Q: The target is an ADF-H domain-containing protein from Serendipita.

Target sequence: MARPYSLSHEQIIDKSCLQATIALIPKDIEAVLRGFRMSSPPTILYVDRKSSSTPTVKLDTNVLDEDEDFSIEALAANLPTAPRVIVLPYKPKGEDFPKIILIDWIPNGCETGSSMLHVGTLPAIERLARNPKVIQITDADELTEETLNAKLRRF

Starting binder: GEEEEEEEEEEEFLEALAEFLLRIFRRILRRFRALMNFLDEVNERSGGNSPEVEEIKRTIRKFFDAFFRFLFRIFEAIEAELERVRRR

Predicted starting complex, target first:
Amino acid sequence: MARPYSLSHEQIIDKSCLQATIALIPKDIEAVLRGFRMSSPPTILYVDRKSSSTPTVKLDTNVLDEDEDFSIEALAANLPTAPRVIVLPYKPKGEDFPKIILIDWIPNGCETGSSMLHVGTLPAIERLARNPKVIQITDADELTEETLNAKLRRF
Amino acid sequence: GEEEEEEEEEEEFLEALAEFLLRIFRRILRRFRALMNFLDEVNERSGGNSPEVEEIKRTIRKFFDAFFRFLFRIFEAIEAELERVRRR
Repeated sequence: MARPYSLSHEQIIDKSCLQATIALIPKDIEAVLRGFRMSSPPTILYVDRKSSSTPTVKLDTNVLDEDEDFSIEALAANLPTAPRVIVLPYKPKGEDFPKIILIDWIPNGCETGSSMLHVGTLPAIERLARNPKVIQITDADELTEETLNAKLRRF
Repeated sequence: GEEEEEEEEEEEFLEALAEFLLRIFRRILRRFRALMNFLDEVNERSGGNSPEVEEIKRTIRKFFDAFFRFLFRIFEAIEAELERVRRR
């Protein structure tokens, strides 16, 4: 007999791209989100509407330098004026263990169509990443350790 | 001249309408998240993983997705009109 299987809702979704939103989520990105864990690198996503007729979620590999240590300051300095979803393990100050968070980066001045697609796709990404704590940032001045800790302490 | 001023006014109006629609949608998303968080709290107080609460959450997600698809069609119509005005 072949390996054990389950016909759970999650198994059905894994066989095809998620169709709950107007943007396509490729299977490799779906796998990254579903398997996201404390050892995972910070992962930055956006909805690309230029490369094909169907808007598609893609990795942004240009924001972070793989050769340098990650920091919130480096992230804030390098994020474009365009919507991004940032998924990362983050240890709040005063806590023993990190948690997985999602930073919803939607700065002022973003192109409207891209912003609409980002907003409409967020719930699917959040569900795939197992509903992490979401922190919305609309201004680069807000993307700081201070702000993140203040918002995470509230839970 | 006058034709250029009318085209600039029409373009400015369409851009403002698209931005207004986006602002309303950003607020609706925030309210959607708050509701989902509240339902998660209800679930925790009920001993976790309530099938009834999870079904309500799925229904709300479906409505949000349908509503968003409808709004994006309206935005696409605005975008098409913007393209027509800008070509003149």

A: All the structures and binding changes that follow come from computation, and none has been measured.

Q: What happens with Arg33→Trp and Phe75→Tyr in the binder?

A: The pair is predicted to impair binding severely. Arg33 forms salt bridges with the target's Asp104 and Glu126, while Phe75 rests on its Thr112, Gly113 and Met116. The variant has no reliable bound pose. Tryptophan cannot supply the positive charge, a plausible cause, but either swap could be responsible.

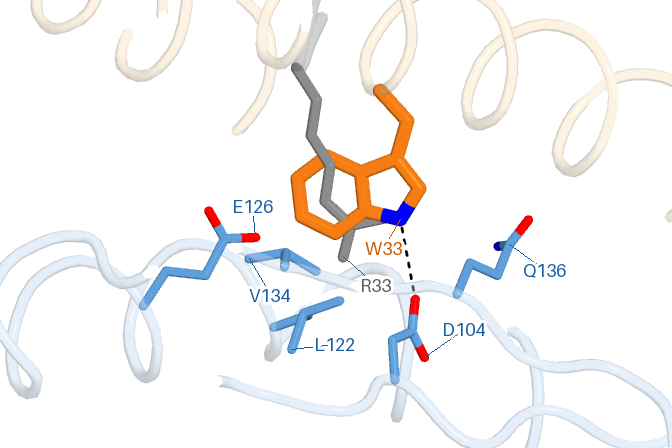
Arg33→Trp near the target's Asp104, Glu126 and Val134, with the old side chain gray, the new one orange and target residues blue. Throughout, dashed lines are the polar contacts of just the one model drawn; the text counts only contacts that most of the models share.

Q: What about Phe64→Met with Leu71→Ala?

A: This design comes out behind the parent sequence, meaning the best so far, in the prediction. Phe64 lies against the target's Pro123, whereas methionine finds no lasting contact. Position 71 only grazes the target's Met116 either way. Rings stack well on proline, so losing this one may matter, though the swaps are not separated.

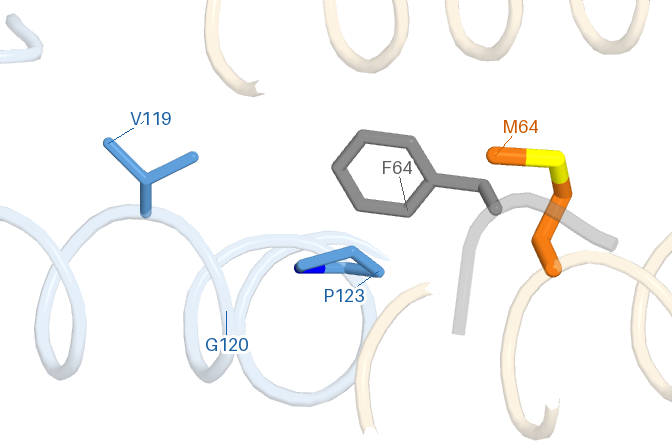
Phe64→Met beside the target's Val119, Gly120 and Pro123.

Q: And Arg33→His with Phe75→Glu?

A: The predicted effect is strongly negative. No dependable pose replaces the old contacts. Histidine is shorter than arginine and mostly neutral, so probably a poor partner for the target's Asp104 and Glu126, while glutamate brings charge where a ring covered its Met116.

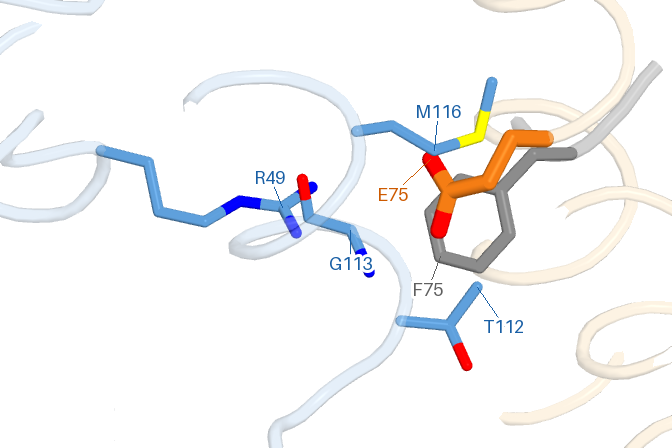
Phe75→Glu near the target's Arg49, Thr112, Gly113 and Met116.

Q: How do Leu22→Ile and Phe25→Lys fare?

A: They are expected to hurt a great deal. In the parent sequence, Leu22 meets the target's Thr112, Ser115 and Met116, and Phe25 meets its Val119. The variant's placement is uncertain. Burying lysine's charge against this largely nonpolar helix could be costly, although isoleucine may contribute.

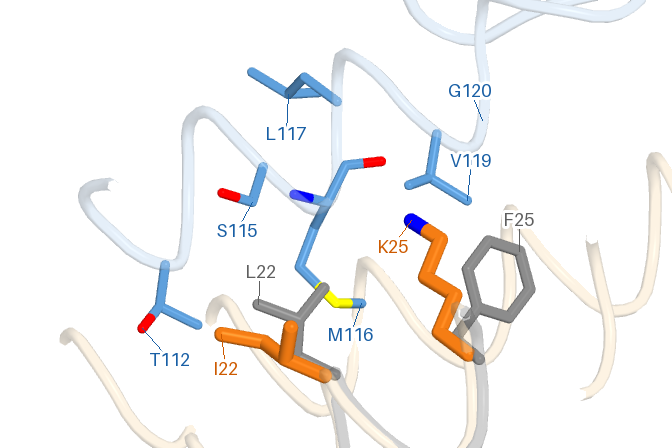
Leu22→Ile and Phe25→Lys, laid onto the earlier pose, by the target's Thr112, Ser115, Met116 and Val119.

Q: What do Phe32→Ile and Phe72→Gly do?

A: They are expected to reduce affinity sharply. Phe32 touches the target's Pro123, and Phe72 fills the space among its Ile22, Met116 and Leu117. No trustworthy pose remains. Glycine removes that filling and tends to destabilize helices, making it the likelier, though unproven, cause.

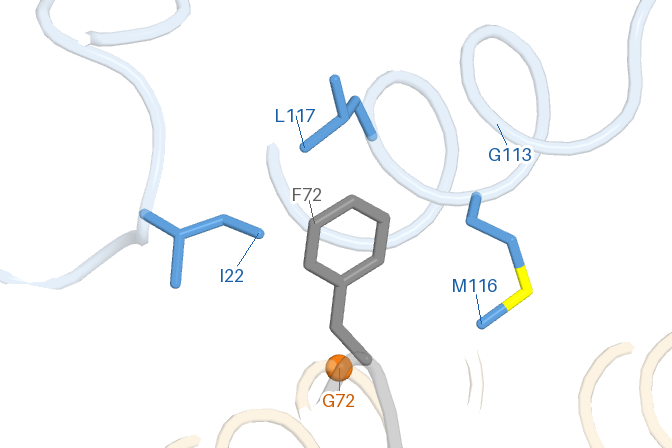
Phe72→Gly, laid onto the earlier pose, by the target's Ile22, Met116 and Leu117.

Q: And Phe72→Tyr alone?

A: This swap is predicted to improve binding, and the design becomes the parent sequence. Tyrosine keeps the ring against the target's Ile22, Met116 and Leu117 and adds a hydrogen bond to its Arg49. The site seems to suit a ring with a polar tip, even though the binder's Arg26 loses touch with the target's Ile106.

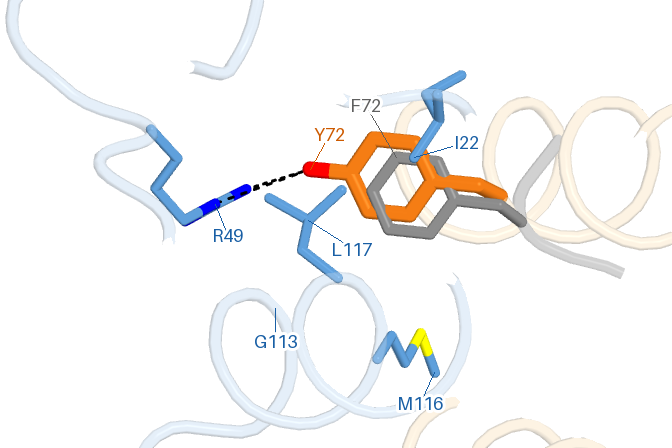
Phe72→Tyr among the target's Ile22, Arg49, Met116 and Leu117.

Q: What comes of Leu22→Val with Phe25→Thr?

A: The pair comes out ahead in the prediction, and both swaps join Tyr72 in the parent sequence. Valine keeps leucine's contacts with the target's Thr112, Ser115 and Met116, and threonine keeps phenylalanine's with Met116 and Val119. The binder's Ala18, Leu21 and Arg26 now reach the target's Thr112, Met116 and Ile106, respectively, although Tyr72 loses its hydrogen bond. Smaller side chains may let the binder's first helix settle closer, but neither swap can be credited alone.

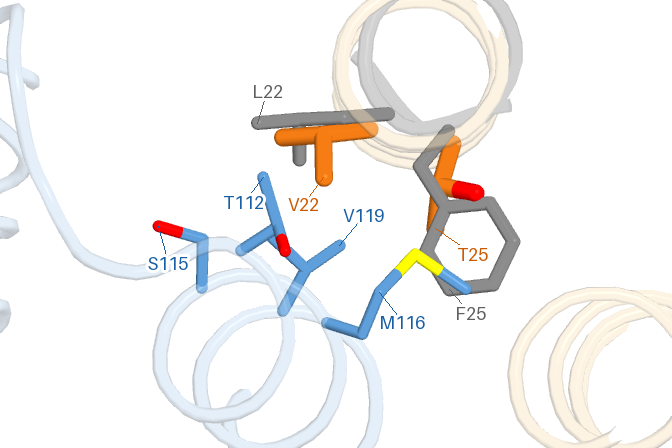
Leu22→Val and Phe25→Thr against the target's Thr112, Ser115, Met116 and Val119.

Q: What about Arg33→Gly with Phe68→Leu?

A: A large negative effect is predicted. Arg33's salt bridges are forfeited, and a smaller side chain replaces the ring covering the target's Ile22, Met116 and Gly120. The pose becomes unreliable. Lost charge, a loosened helix or poorer coverage could each explain it.

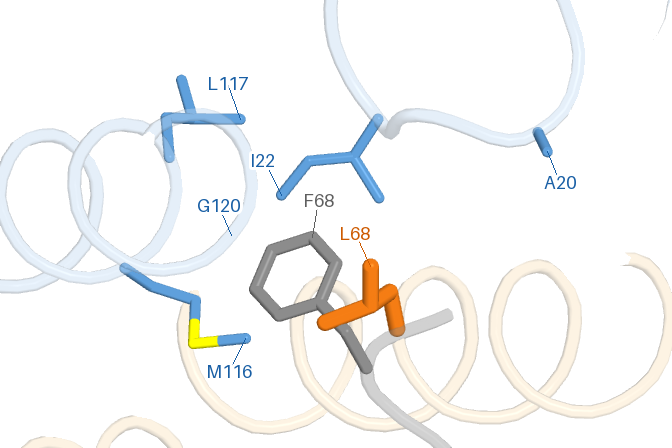
Phe68→Leu near the target's Ile22, Met116 and Gly120.

Q: And Glu54→Leu?

A: Predicted binding is essentially unchanged, so the swap is not kept. Glutamate has no persistent contact with the target, and leucine merely brushes its Ile13. The position probably lies too far out for added nonpolar surface to count.

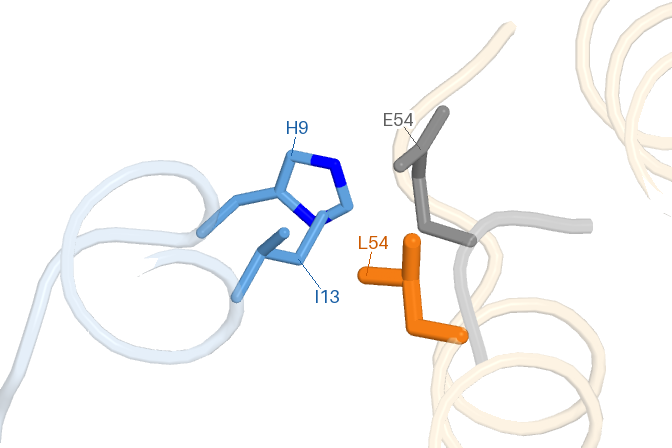
Glu54→Leu near the target's His9 and Ile13.

Q: How do Arg61→Lys and Arg69→Gln turn out?

A: Together they are expected to enhance affinity, and both enter the parent sequence. Lysine, like arginine, sits against the target's Arg127, so like charges remain close. Glutamine gives up arginine's hydrogen bond to the backbone of the target's Thr21. These local contacts don't explain the gain. It may come from the binder's Arg26, which takes over the salt bridge to the target's Asp104 from Arg33 and hydrogen-bonds to the backbone of Asp104 and Ile106.

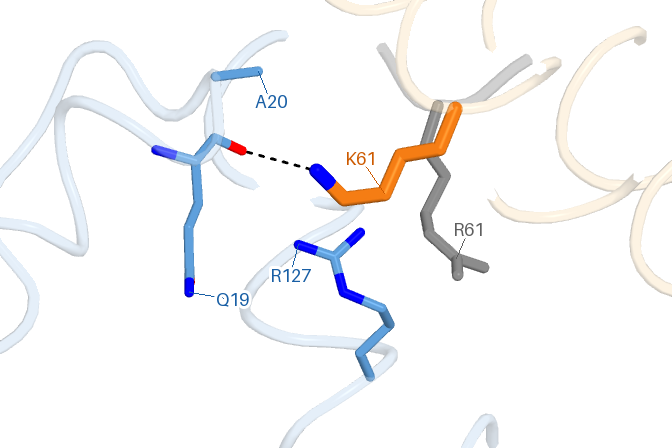
Arg61→Lys near the target's Gln19, Ala20 and Arg127.

Q: What happens with Val22→Phe and Phe32→Gln?

A: The design falls far behind in the prediction. Phenylalanine at 22 keeps the target's Ser115 and Met116 but trades Thr112 for Ile106. Glutamine rests on its Pro123, which Phe32 by now hardly reaches. Despite new contacts along the second helix, the binder's Ala18 and Thr25 lose their packing and Arg26 loses its bond to the target's Asp104 backbone. Bulk at 22 may be prying the first helix away, though that swap is not isolated.

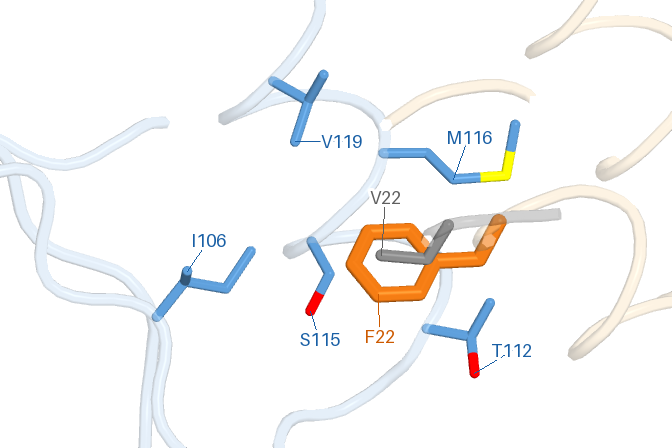
Val22→Phe among the target's Ile106, Thr112, Ser115 and Met116.

Q: And Asp65→Asn with Leu71→Arg?

A: These are predicted to impair binding greatly. Asparagine loses aspartate's contact with the target's Ala20, while arginine presses on its Met116, which leucine only skims. The binder shifts, with Ala18 and Val22 leaving the target's Thr112 and Thr25 leaving Met116. Crowding around that methionine is one possible reason, and removing a negative charge is another.

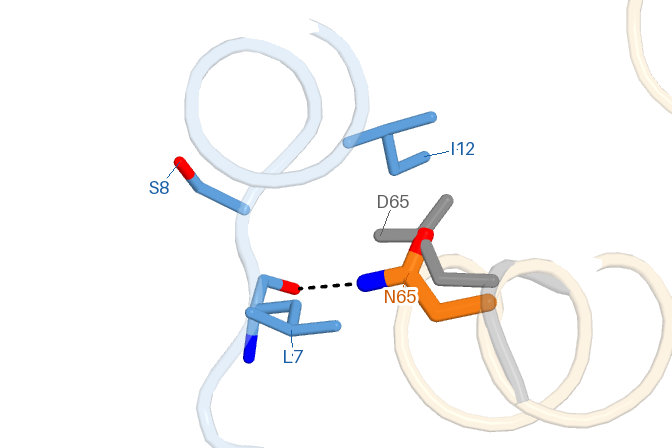
Asp65→Asn, with the old binder laid onto the new pose, near the target's Leu7, Ser8 and Ile12.

Q: What do Arg26→His and Phe75→Tyr do?

A: They are expected to hurt substantially. Arg26 forms a salt bridge with the target's Asp104 and hydrogen bonds with Thr138 and the backbone of Asp104, Ile106 and Ile137. Histidine only leans on Ile106 and Val119, and the binder's Arg30 also loses its bond to the target's Gln136. Tyrosine keeps phenylalanine's contacts and adds a hydrogen bond to the target's Gly113 backbone, so the lost arginine network is the likelier explanation.

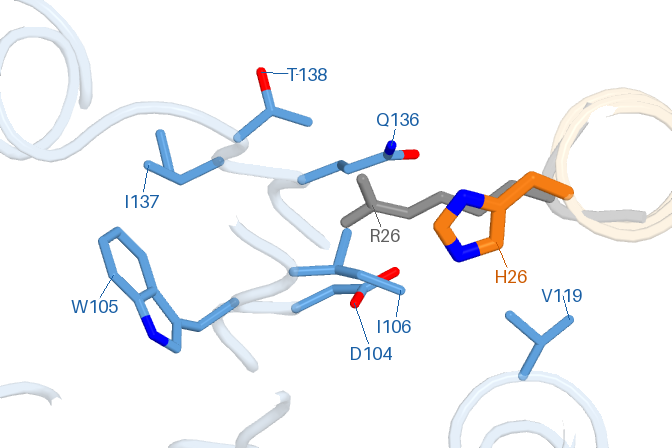
Arg26→His near the target's Asp104, Ile106, Ile137 and Thr138.

Q: What about Leu29→Tyr?

A: On its own, this swap is expected to reduce affinity greatly. Leucine nestles among the target's Val119, Leu122 and Pro123. Tyrosine gains a hydrogen bond to its Asp104 but loses Pro123, and the binder moves, breaking Arg26's bond to the Asp104 backbone. The long, polar-tipped ring appears too big for this nonpolar patch.

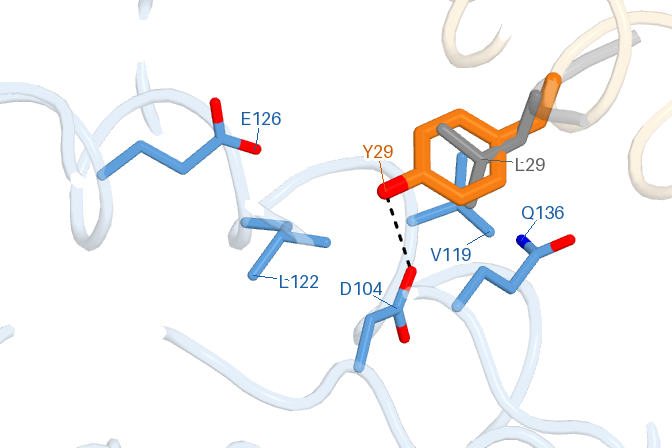
Leu29→Tyr, with the old binder laid onto the new pose, by the target's Asp104, Val119 and Leu122.

Q: And Leu71→Phe with Phe75→Glu?

A: The predicted effect is heavily negative. Position 71 still scarcely meets the target's Met116. Glutamate stays on Met116 and hydrogen-bonds to the target's Thr112 and Gly113 backbone, while the binder's Arg26 loses its backbone bonds to Ile106 and Ile137. The new polar contacts may not repay the loss of the ring's broad packing, though Phe71 could share the blame.

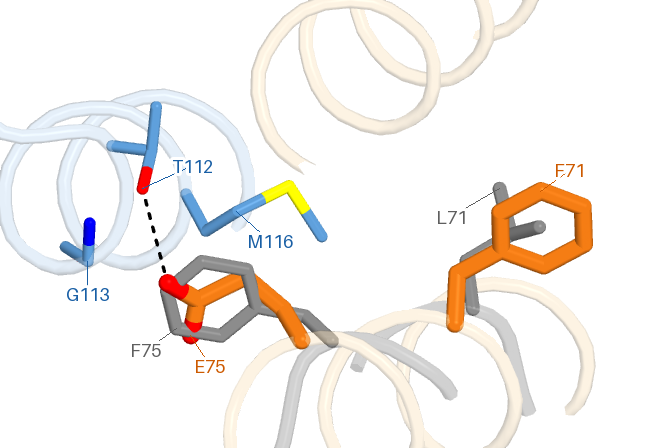
Phe75→Glu and Leu71→Phe near the target's Thr112, Gly113 and Met116.

Q: Which design is best overall?

A: The one carrying Leu22→Val, Phe25→Thr, Arg61→Lys, Arg69→Gln and Phe72→Tyr. It is predicted to bind far better than the starting binder, with a confidently modelled interface.

Final sequence: GEEEEEEEEEEEFLEALAEFLVRITRRILRRFRALMNFLDEVNERSGGNSPEVEEIKRTIKKFFDAFFQFLYRIFEAIEAELERVRRR

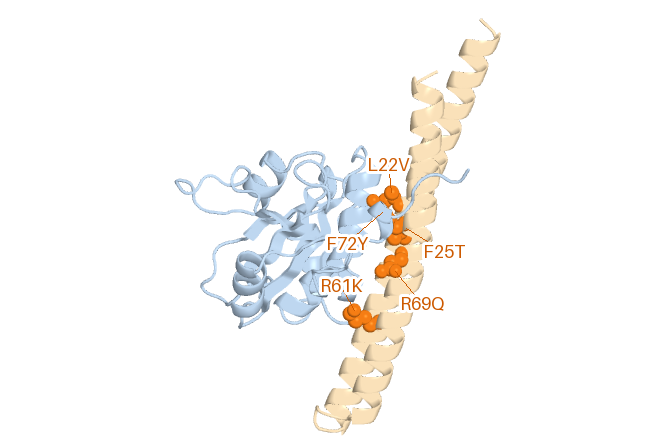
The whole final complex, with the target pale blue, the binder pale orange and the side chains that differ from the start as orange spheres.

Q: What does this target want from a binder?

A: The predictions favor close, mostly nonpolar coverage of the target helix running from Thr112 to Arg127. On the binder's first helix, that means compact residues at 22 and 25, here valine and threonine, and leucine at 29. On the second, it means rings: phenylalanine at 64, 68 and 75, and tyrosine at 72.

Along the edge, they favor long, positive side chains, with Arg26 reaching the target's Asp104 and nearby backbone, and Arg33 pairing with its Glu126. The binder's Glu79 adds a salt bridge to the target's Arg49. Lysine at 61 and glutamine at 69 are favored as a pair, perhaps indirectly.

The predictions argue against tyrosine at 29 and, less certainly because these swaps come in pairs, against an aromatic ring at 22, charge at 25, 71 or 75, glycine at 72, and replacing Arg26 or Arg33. A new hydrogen bond seems worthwhile only when the surrounding contacts largely survive.